Designing a minibinder against aspartate 1-decarboxylase 2

A protein surface built from beta strands poses a mixed chemical problem. Nonpolar side chains, charged groups and backbone amides lie close together, and a binder must cover them while paying for the water it strips from each polar atom. Our example is such a surface on aspartate 1-decarboxylase 2 from Phyllobacteriaceae, and the binder is a three-helix protein of 68 residues.

Target sequence: MRKIVAGKLHGIHVTEANLDYHGSITLDPDHCEEAGILPMEFVEIWNKNSGARISTYVILGERGSRCCILNGAAARTCQPGDQIIVCNSIYLDEAHITSLKPRIVTFDQDNNILDRLSYSVDLDPDGRYCFSILDEADEALAIPALVSGA

Starting binder: GGRLTREEILREIYEDNLELHIRPSANDEPRRLAREALAELRSGKLTSEESKAIMREYRRRVLEVIAQ

Folding the sequences together gives this model.
């Protein structure tokens, strides 16, 4: 079993920093669904502005709000307007790495989605891994919704 | 910096991916293909669609090498 990146919100903008709650990140369910991020899942957060890297768990905000709220101690490492990377992980058997196709979602200043991309991992004839990036024009990016209901 | 353009965001992601393959290895063809794609990405100001086209061609060529 290997810890593998599964989804990535690349450059999402912090909308609020709230010191009064338990440490967490509040995300728009629409964004979570696009990247395959689940509620209560631990994510790694990398602040592109400060270089800080923290880990916390996801709670869901209002659908369509485009929110990205850092709560509790996590809020001390970020301020509204900072760009962050939010990355979840999955544990996989090595045999499944070539089928995972981790998703990457990029954002504008208002947290509207700009591009939907994915990593593709393939094996060469020598058994070495090759990485490439797919975009929406590739049929492999026709990704079904992964939303579980409340 | 808080204002990367769409093109800069794509370039960052694409360059990081290609640089993983430029490292010395026993398999030179995927490495050569990555170097060529990286040079194209760096050749000037590219639109988002131009960068995507470069990456699609890179992937197509890598898959041909892998299939052999």
């Amino acid at each position: 079993m290997r810890k593998i990146v599964a989804g990535k919100l690349h450059g999402i903008h912090v909308t609020e920093a709230n010191l009064d709650y338990h440490g967490s990140i509040t995300l728009d369910p629409d964004h979570c669904e696009e990247a395959g991020i689940l509620p209560m899942e631990f994510v790694e957060i990398w602040n592109k502005n400060s270089g800080a890297r923290i880990s916390t768990y996801v709670i869901l905000g209002e659908r369509g709000s485009r929110c990205c709220i850092l709560n509790g101690a996590a809020a001390r490492t970020c301020q509204p307007g900072d760009q962050i990377i939010v990355c979840n992980s999955i544990y996989l058997d090595e045999a499944h790495i070539t089928s995972l196709k981790p998703r990457i979602v990029t954002f504008d200043q208002d947290n509207n989605i700009l591009d939907r991309l994915s990593y593709s991992v393939d094996l060469d004839p020598d058994g070495r891994y090759c990485f490439s990036i797919l975009d929406e024009a590739d049929e492999a990016l026709a990704i079904p919704a992964l939303v579980s209901g409340a | 910096g808080g204002r990367l353009t769409r093109e800069e965001i794509l370039r960052e992601i694409y360059e990081d991916n290609l640089e993983l393959h430029i490292r010395p290895s026993a398999n030179d063809e995927p490495r050569r293909l990555a170097r060529e794609a990286l040079a194209e990405l760096r050749s000037g100001k590219l639109t988002s669609e131009e960068s995507k086209a470069i990456m699609r061609e890179y992937r197509r060529r890598v898959l041909e090498v892998i299939a052999q």

No binding experiment supports what follows; structures and outcomes alike are predictions. Each mutant is made from the best design so far, called the template, and compared with it. Mutations always refer to the binder. The starting design has no reliably predicted position on the target, so its contacts are unknown.

We begin with Ile66Glu, which places an acid at a nonpolar position in helix 3. Predicted binding is weaker, and the template stays. Neither design docks convincingly, so contacts cannot explain the difference.

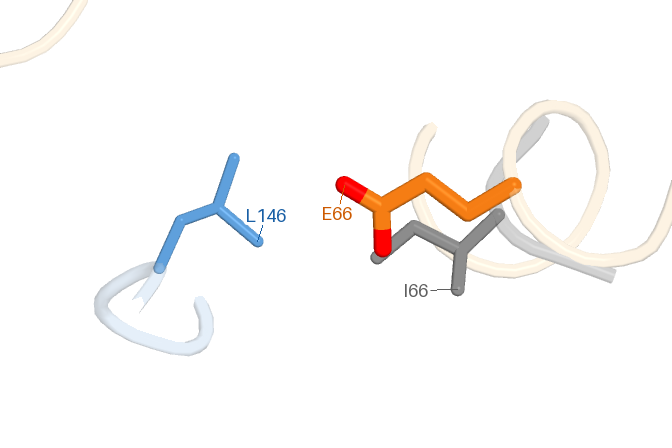
Ile66Glu near target Leu146, with the old binder laid onto the new pose, the old side chain gray, the new one orange and target residues blue. Throughout, dashed lines are the polar contacts of just the one model drawn; the description keeps to bonds found in a majority of the models.

Arg6Ile exchanges a long cation in helix 1 for a branched hydrocarbon. The mutation is computed to be unfavorable and is dropped. The placement is still uncertain, which leaves the cause open.

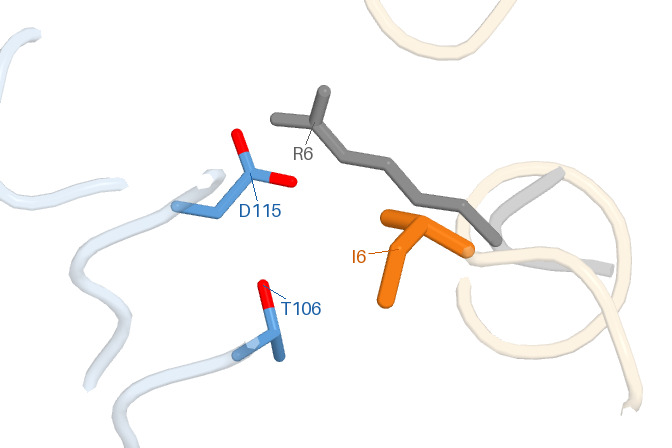
Arg6Ile with target Thr106 and Asp115, the old binder laid onto the new pose.

Leu4Phe + Lys52Glu enlarges a residue in the opening loop and reverses a charge in helix 3. The pair is predicted to impair binding. Again there is no trustworthy complex, and we cannot divide the blame.

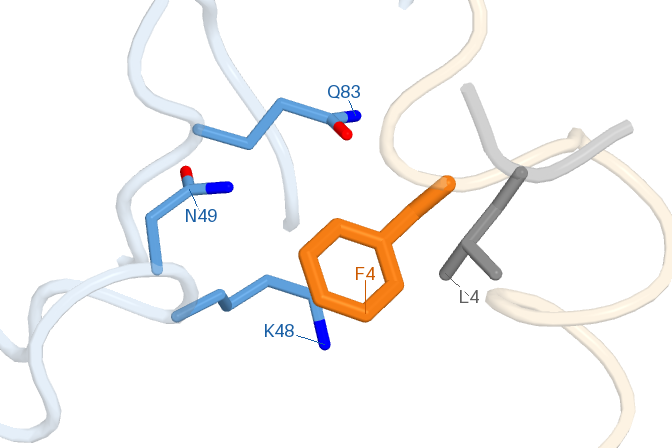
Leu4Phe with target Lys48, Asn49 and Gln83.

Pro30Met replaces a rigid ring in helix 2 with a flexible, nonpolar chain. Predicted binding is stronger, and this mutant becomes the template. The binder now takes a definite position, with Met30 against target Cys130. That contact may help seat it, although we have no earlier contacts for comparison.

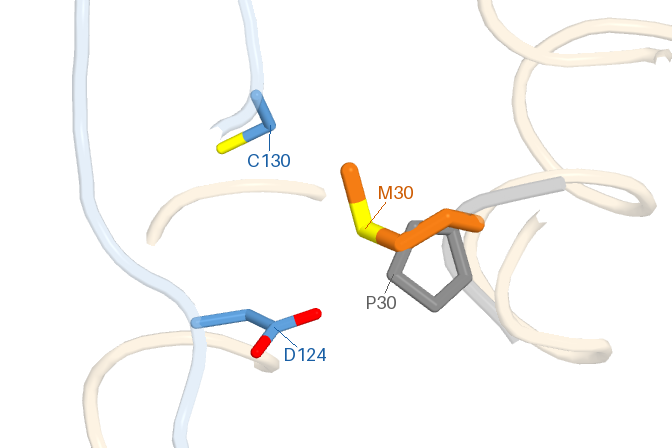
Pro30Met with target Asp124 and Cys130.

Next comes Asn17Phe + Ile66Leu. Asn17, in helix 1, hydrogen bonds to the backbone of target Phe131 and lies against that residue, Ser132 and Ile133, while Ile66 touches target Asp122. Predicted affinity is lower. The docking becomes uncertain, perhaps because the large ring fits poorly, though the altered branching at position 66 could also matter.

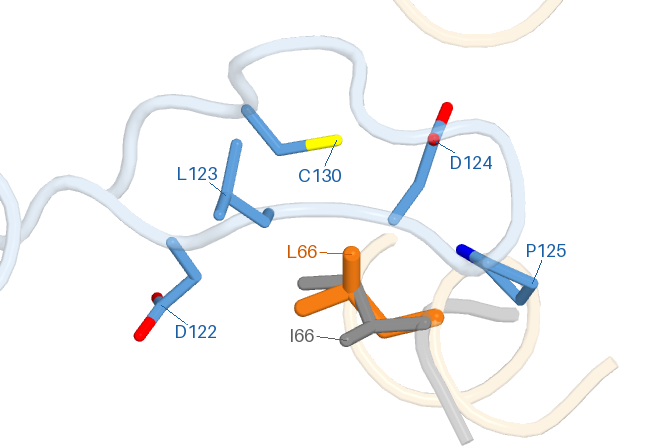
Ile66Leu with target Asp122, Leu123, Asp124, Pro125 and Cys130.

Lys52Arg changes a residue that forms a salt bridge with target Asp115 and rests against target Asp135. It is predicted to be very harmful, and no dependable pose remains. The charge is unchanged, so the likely issue is geometry: arginine's broad, flat group may not fit where lysine's compact amine does.

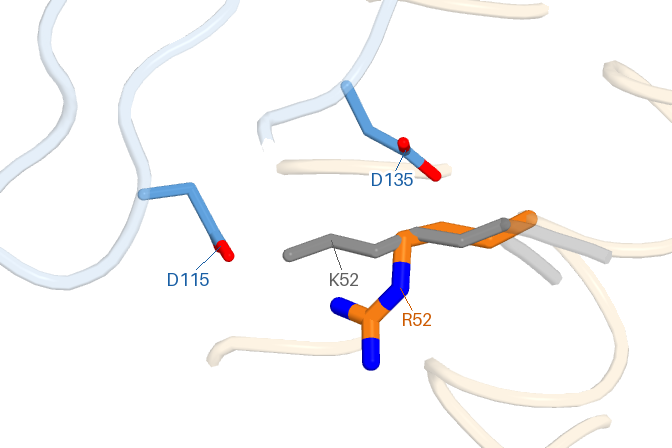
Lys52Arg with target Asp115 and Asp135.

Ile9Asn + Leu10Val alters neighbors in helix 1. Ile9 contacts target Thr106, and Leu10 contacts target Asp115 and Leu117. Predicted binding is much weaker, with no settled placement. One side chain turns polar and the other shortens, so together they probably cover this patch less well.

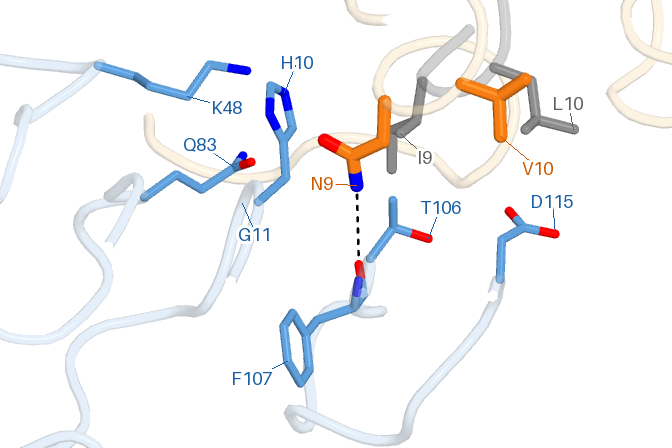
Ile9Asn + Leu10Val with target residues including His10, Thr106, Phe107 and Asp115.

In Ile9Tyr + Asn27Ile, the residue against target Thr106 becomes aromatic, and a loop residue that hydrogen bonds to target Asp126 becomes nonpolar. The combination is computed to be strongly unfavorable. The binder cannot be placed reliably; crowding at position 9, the change in the loop, or both may be responsible.

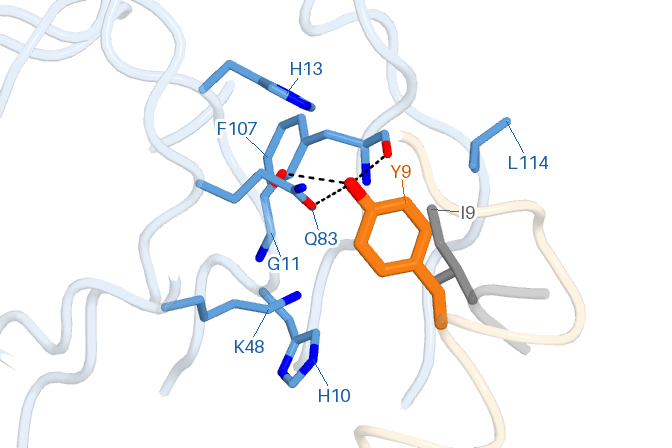
Ile9Tyr with target residues including His10, Lys48, Phe107 and Leu114.

Arg6Val + Glu12Asp involves two salt bridges from helix 1. Arg6 pairs with target Asp115 and leans on target Leu114, while Glu12 pairs with target Lys48. Predicted affinity is far lower, and the complex is poorly defined. Valine has no charge and aspartate has less reach than glutamate, so both bridges plausibly suffer.

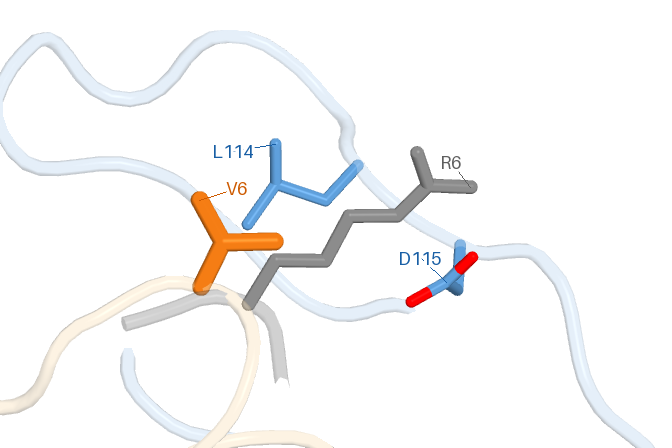
Arg6Val with target Leu114 and Asp115.

Asn17Asp + His21Arg puts charges on successive turns of helix 1. Like Asn17, His21 hydrogen bonds to the backbone of target Phe131, and it also sits against target Cys130 and Phe131. The pair is predicted to impair binding severely. No clear pose emerges, possibly because burying charge beside these nonpolar groups is costly.

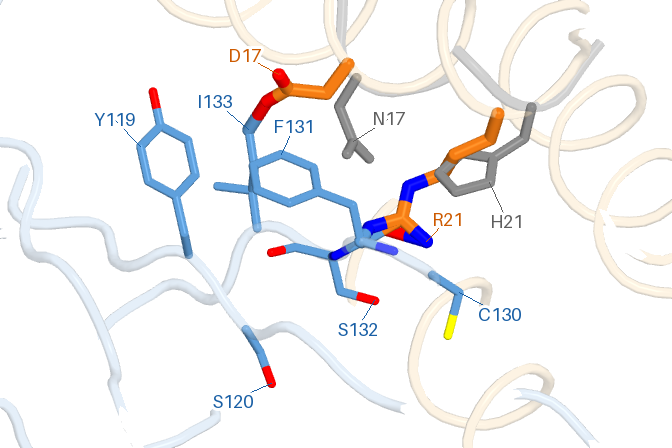
Asn17Asp + His21Arg with target Tyr119, Ser120 and Cys130 through Ile133.

His21Phe + Lys52Glu changes the histidine beside target Phe131 and the lysine paired with target Asp115. Predicted binding is far weaker, and the docking is unreliable. Glutamate would probably be repelled by target Asp115 and Asp135, so this mutant says little about phenylalanine itself.

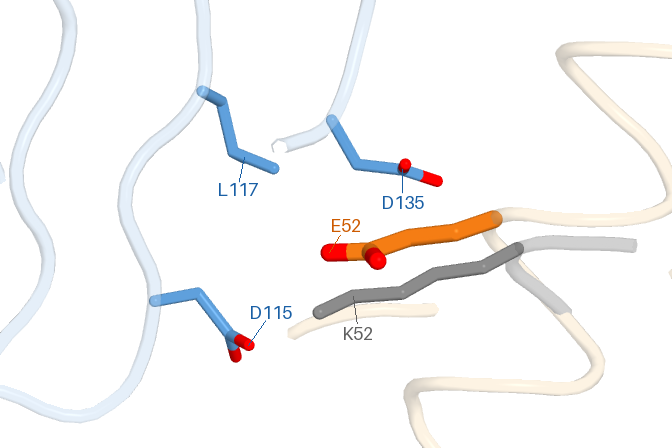
Lys52Glu with target Asp115, Leu117 and Asp135, the mutant laid onto the earlier design's pose.

Now consider Ile13Glu + Asn27Leu. Ile13, in helix 1, nestles among target His10, Leu117 and Ile133, and Asn27 bonds to target Asp126. The pair is computed to be highly unfavorable and yields no credible complex. An acid in a largely nonpolar pocket is a likely cause, though the loop mutation may contribute.

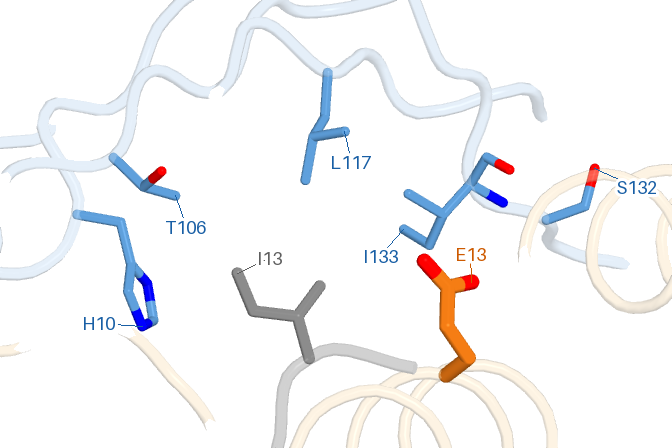
Ile13Glu with target His10, Thr106, Leu117, Ser132 and Ile133, the mutant laid onto the earlier design's pose.

Ile66Phe enlarges the helix 3 residue that touches target Asp122. It is predicted to be harmful. Yet the ring keeps that contact and reaches target Leu123, Asp124, Pro125 and Cys130, while binder Arg59 gains contact with target Ser132. These additions do not explain the outcome, and they warn us against equating more contact with a better design.

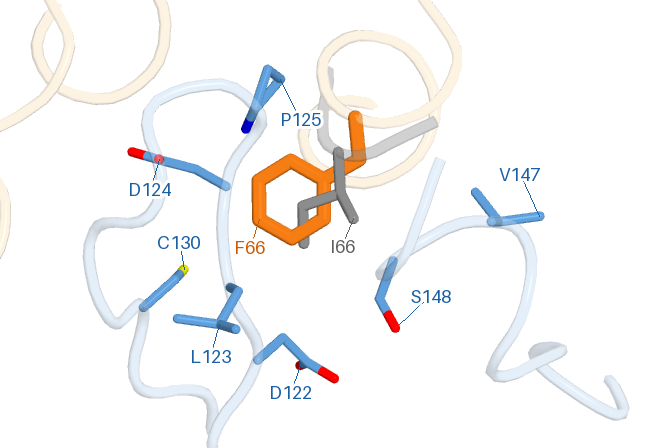
Ile66Phe with target residues including Asp122 through Pro125 and Cys130.

His21Leu removes the polar ring that touches target Cys130 and Phe131 and bonds to the latter's backbone. The mutation is predicted to be harmless but brings no clear gain, so the template stays. Leu21 still touches target Phe131. Binder Asn17 trades its backbone hydrogen bond for one to target Tyr119, and binder Glu12 gains one to target His10. The histidine's bond thus seems dispensable, perhaps because its neighbors compensate.

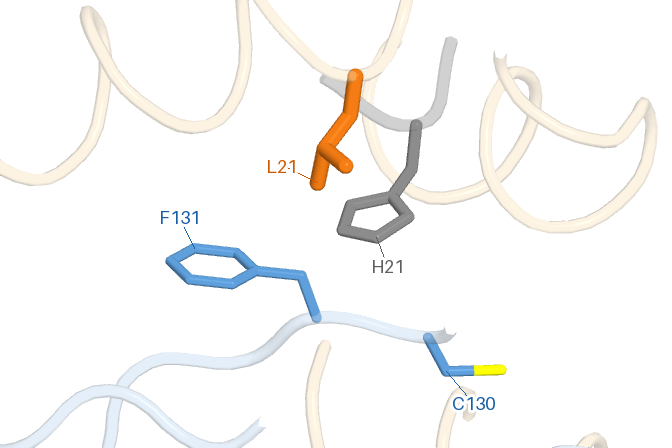
His21Leu with target Cys130 and Phe131.

Ile9Leu + Asn17Phe alters the residues lying against target Thr106 and target Phe131 through Ile133, respectively. Predicted affinity is lower. Both new side chains keep that packing, and Phe17 adds target Tyr119 but gives up the backbone hydrogen bond. Although hydrogen bonds appear elsewhere, binder Ile13, Leu20 and His21 lose contact with target Ile133, Phe131 and Cys130, in that order. The bulky ring may be propping the helix away.

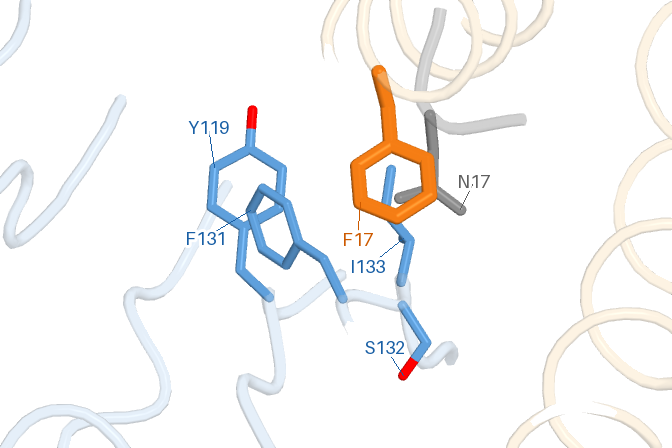
Asn17Phe with target Tyr119, Phe131, Ser132 and Ile133.

Asn17Val + His21Met replaces both helix 1 residues that hydrogen bond to the backbone of target Phe131. Predicted binding is much stronger, and both mutations join Met30 in the template. Val17 meets target Tyr119, Phe131 and Ser132, and Met21 covers target Cys130 and Phe131. Both backbone bonds disappear, as do the Asn27 bond and some packing by binder Leu10 and Ile13. New hydrogen bonds link the Leu4 backbone to target Gln83 and Glu12 to target His10. Nonpolar side chains of moderate size seem to suit this aromatic patch, but neither mutation can be credited alone.

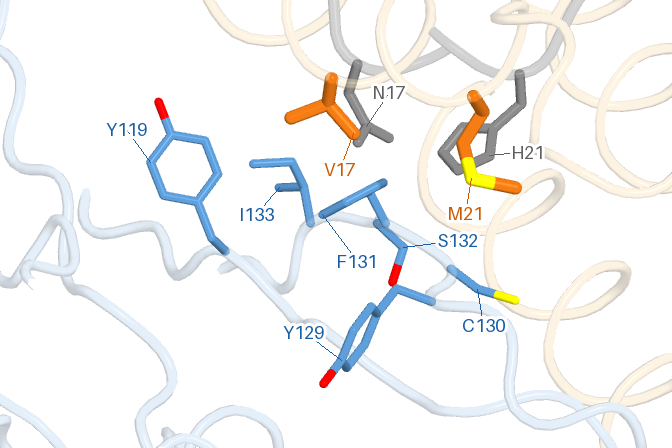
Asn17Val + His21Met with target Tyr119 and Tyr129 through Ile133.

Leu4Gln + Met30Pro changes the loop residue whose backbone bonds to target Gln83 and restores proline where methionine touches target Cys130. The pair is predicted to improve binding and is kept. Gln4 hydrogen bonds to target Lys48 instead, and Pro30 still touches target Cys130. Binder Arg3 and Leu10 gain packing against target Gln109 and Leu117, respectively, although binder Asp28 approaches the like charge of target Asp124. The two effects are not separated, but methionine may be unnecessary once helix 1 fits well.

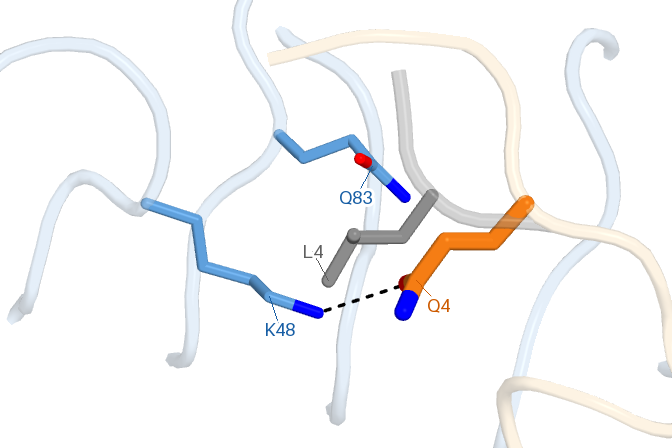
Leu4Gln with target Lys48 and Gln83.

This mutant is the best of the series. It differs from the start by Leu4Gln + Asn17Val + His21Met, its predicted binding is far stronger, and its interface is modelled with confidence.

Final binder: GGRQTREEILREIYEDVLELMIRPSANDEPRRLAREALAELRSGKLTSEESKAIMREYRRRVLEVIAQ

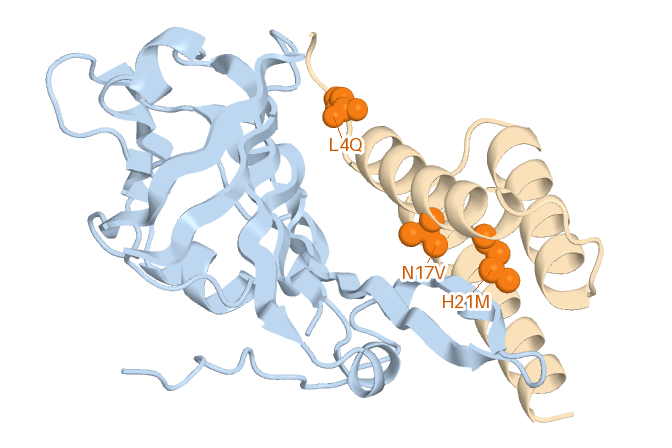
The whole final complex, with the target pale blue, the binder pale orange and the side chains that differ from the start as orange spheres.

For this target, the predictions favor a nonpolar helix face laid on the strands. Binder Ile9, Leu10 and Ile13 cover the region around target Thr106 and Leu117, while Tyr14, Val17, Leu20 and Met21 cover target Cys130 through Ile133. A small branched residue at 17 with a flexible nonpolar one at 21 is the best combination tried. Position 30 can reach target Cys130 as proline or methionine, and isoleucine fares best at 66.

Around this core, the predictions favor matched charges: binder Arg6 and Lys52 for target Asp115, and Glu12, with polar Gln4, for target Lys48. Binder Arg31, Arg56 and Arg59 also pair with target aspartates, though no mutant tests them. The things to avoid are replacing Lys52, even with arginine, shortening the other salt bridge partners at 6 and 12, putting charge into the nonpolar face, and placing aromatic rings at 9, 17 or 66. Apart from those at 6, 52 and 66, these warnings rest on paired mutations and are less certain for any single position.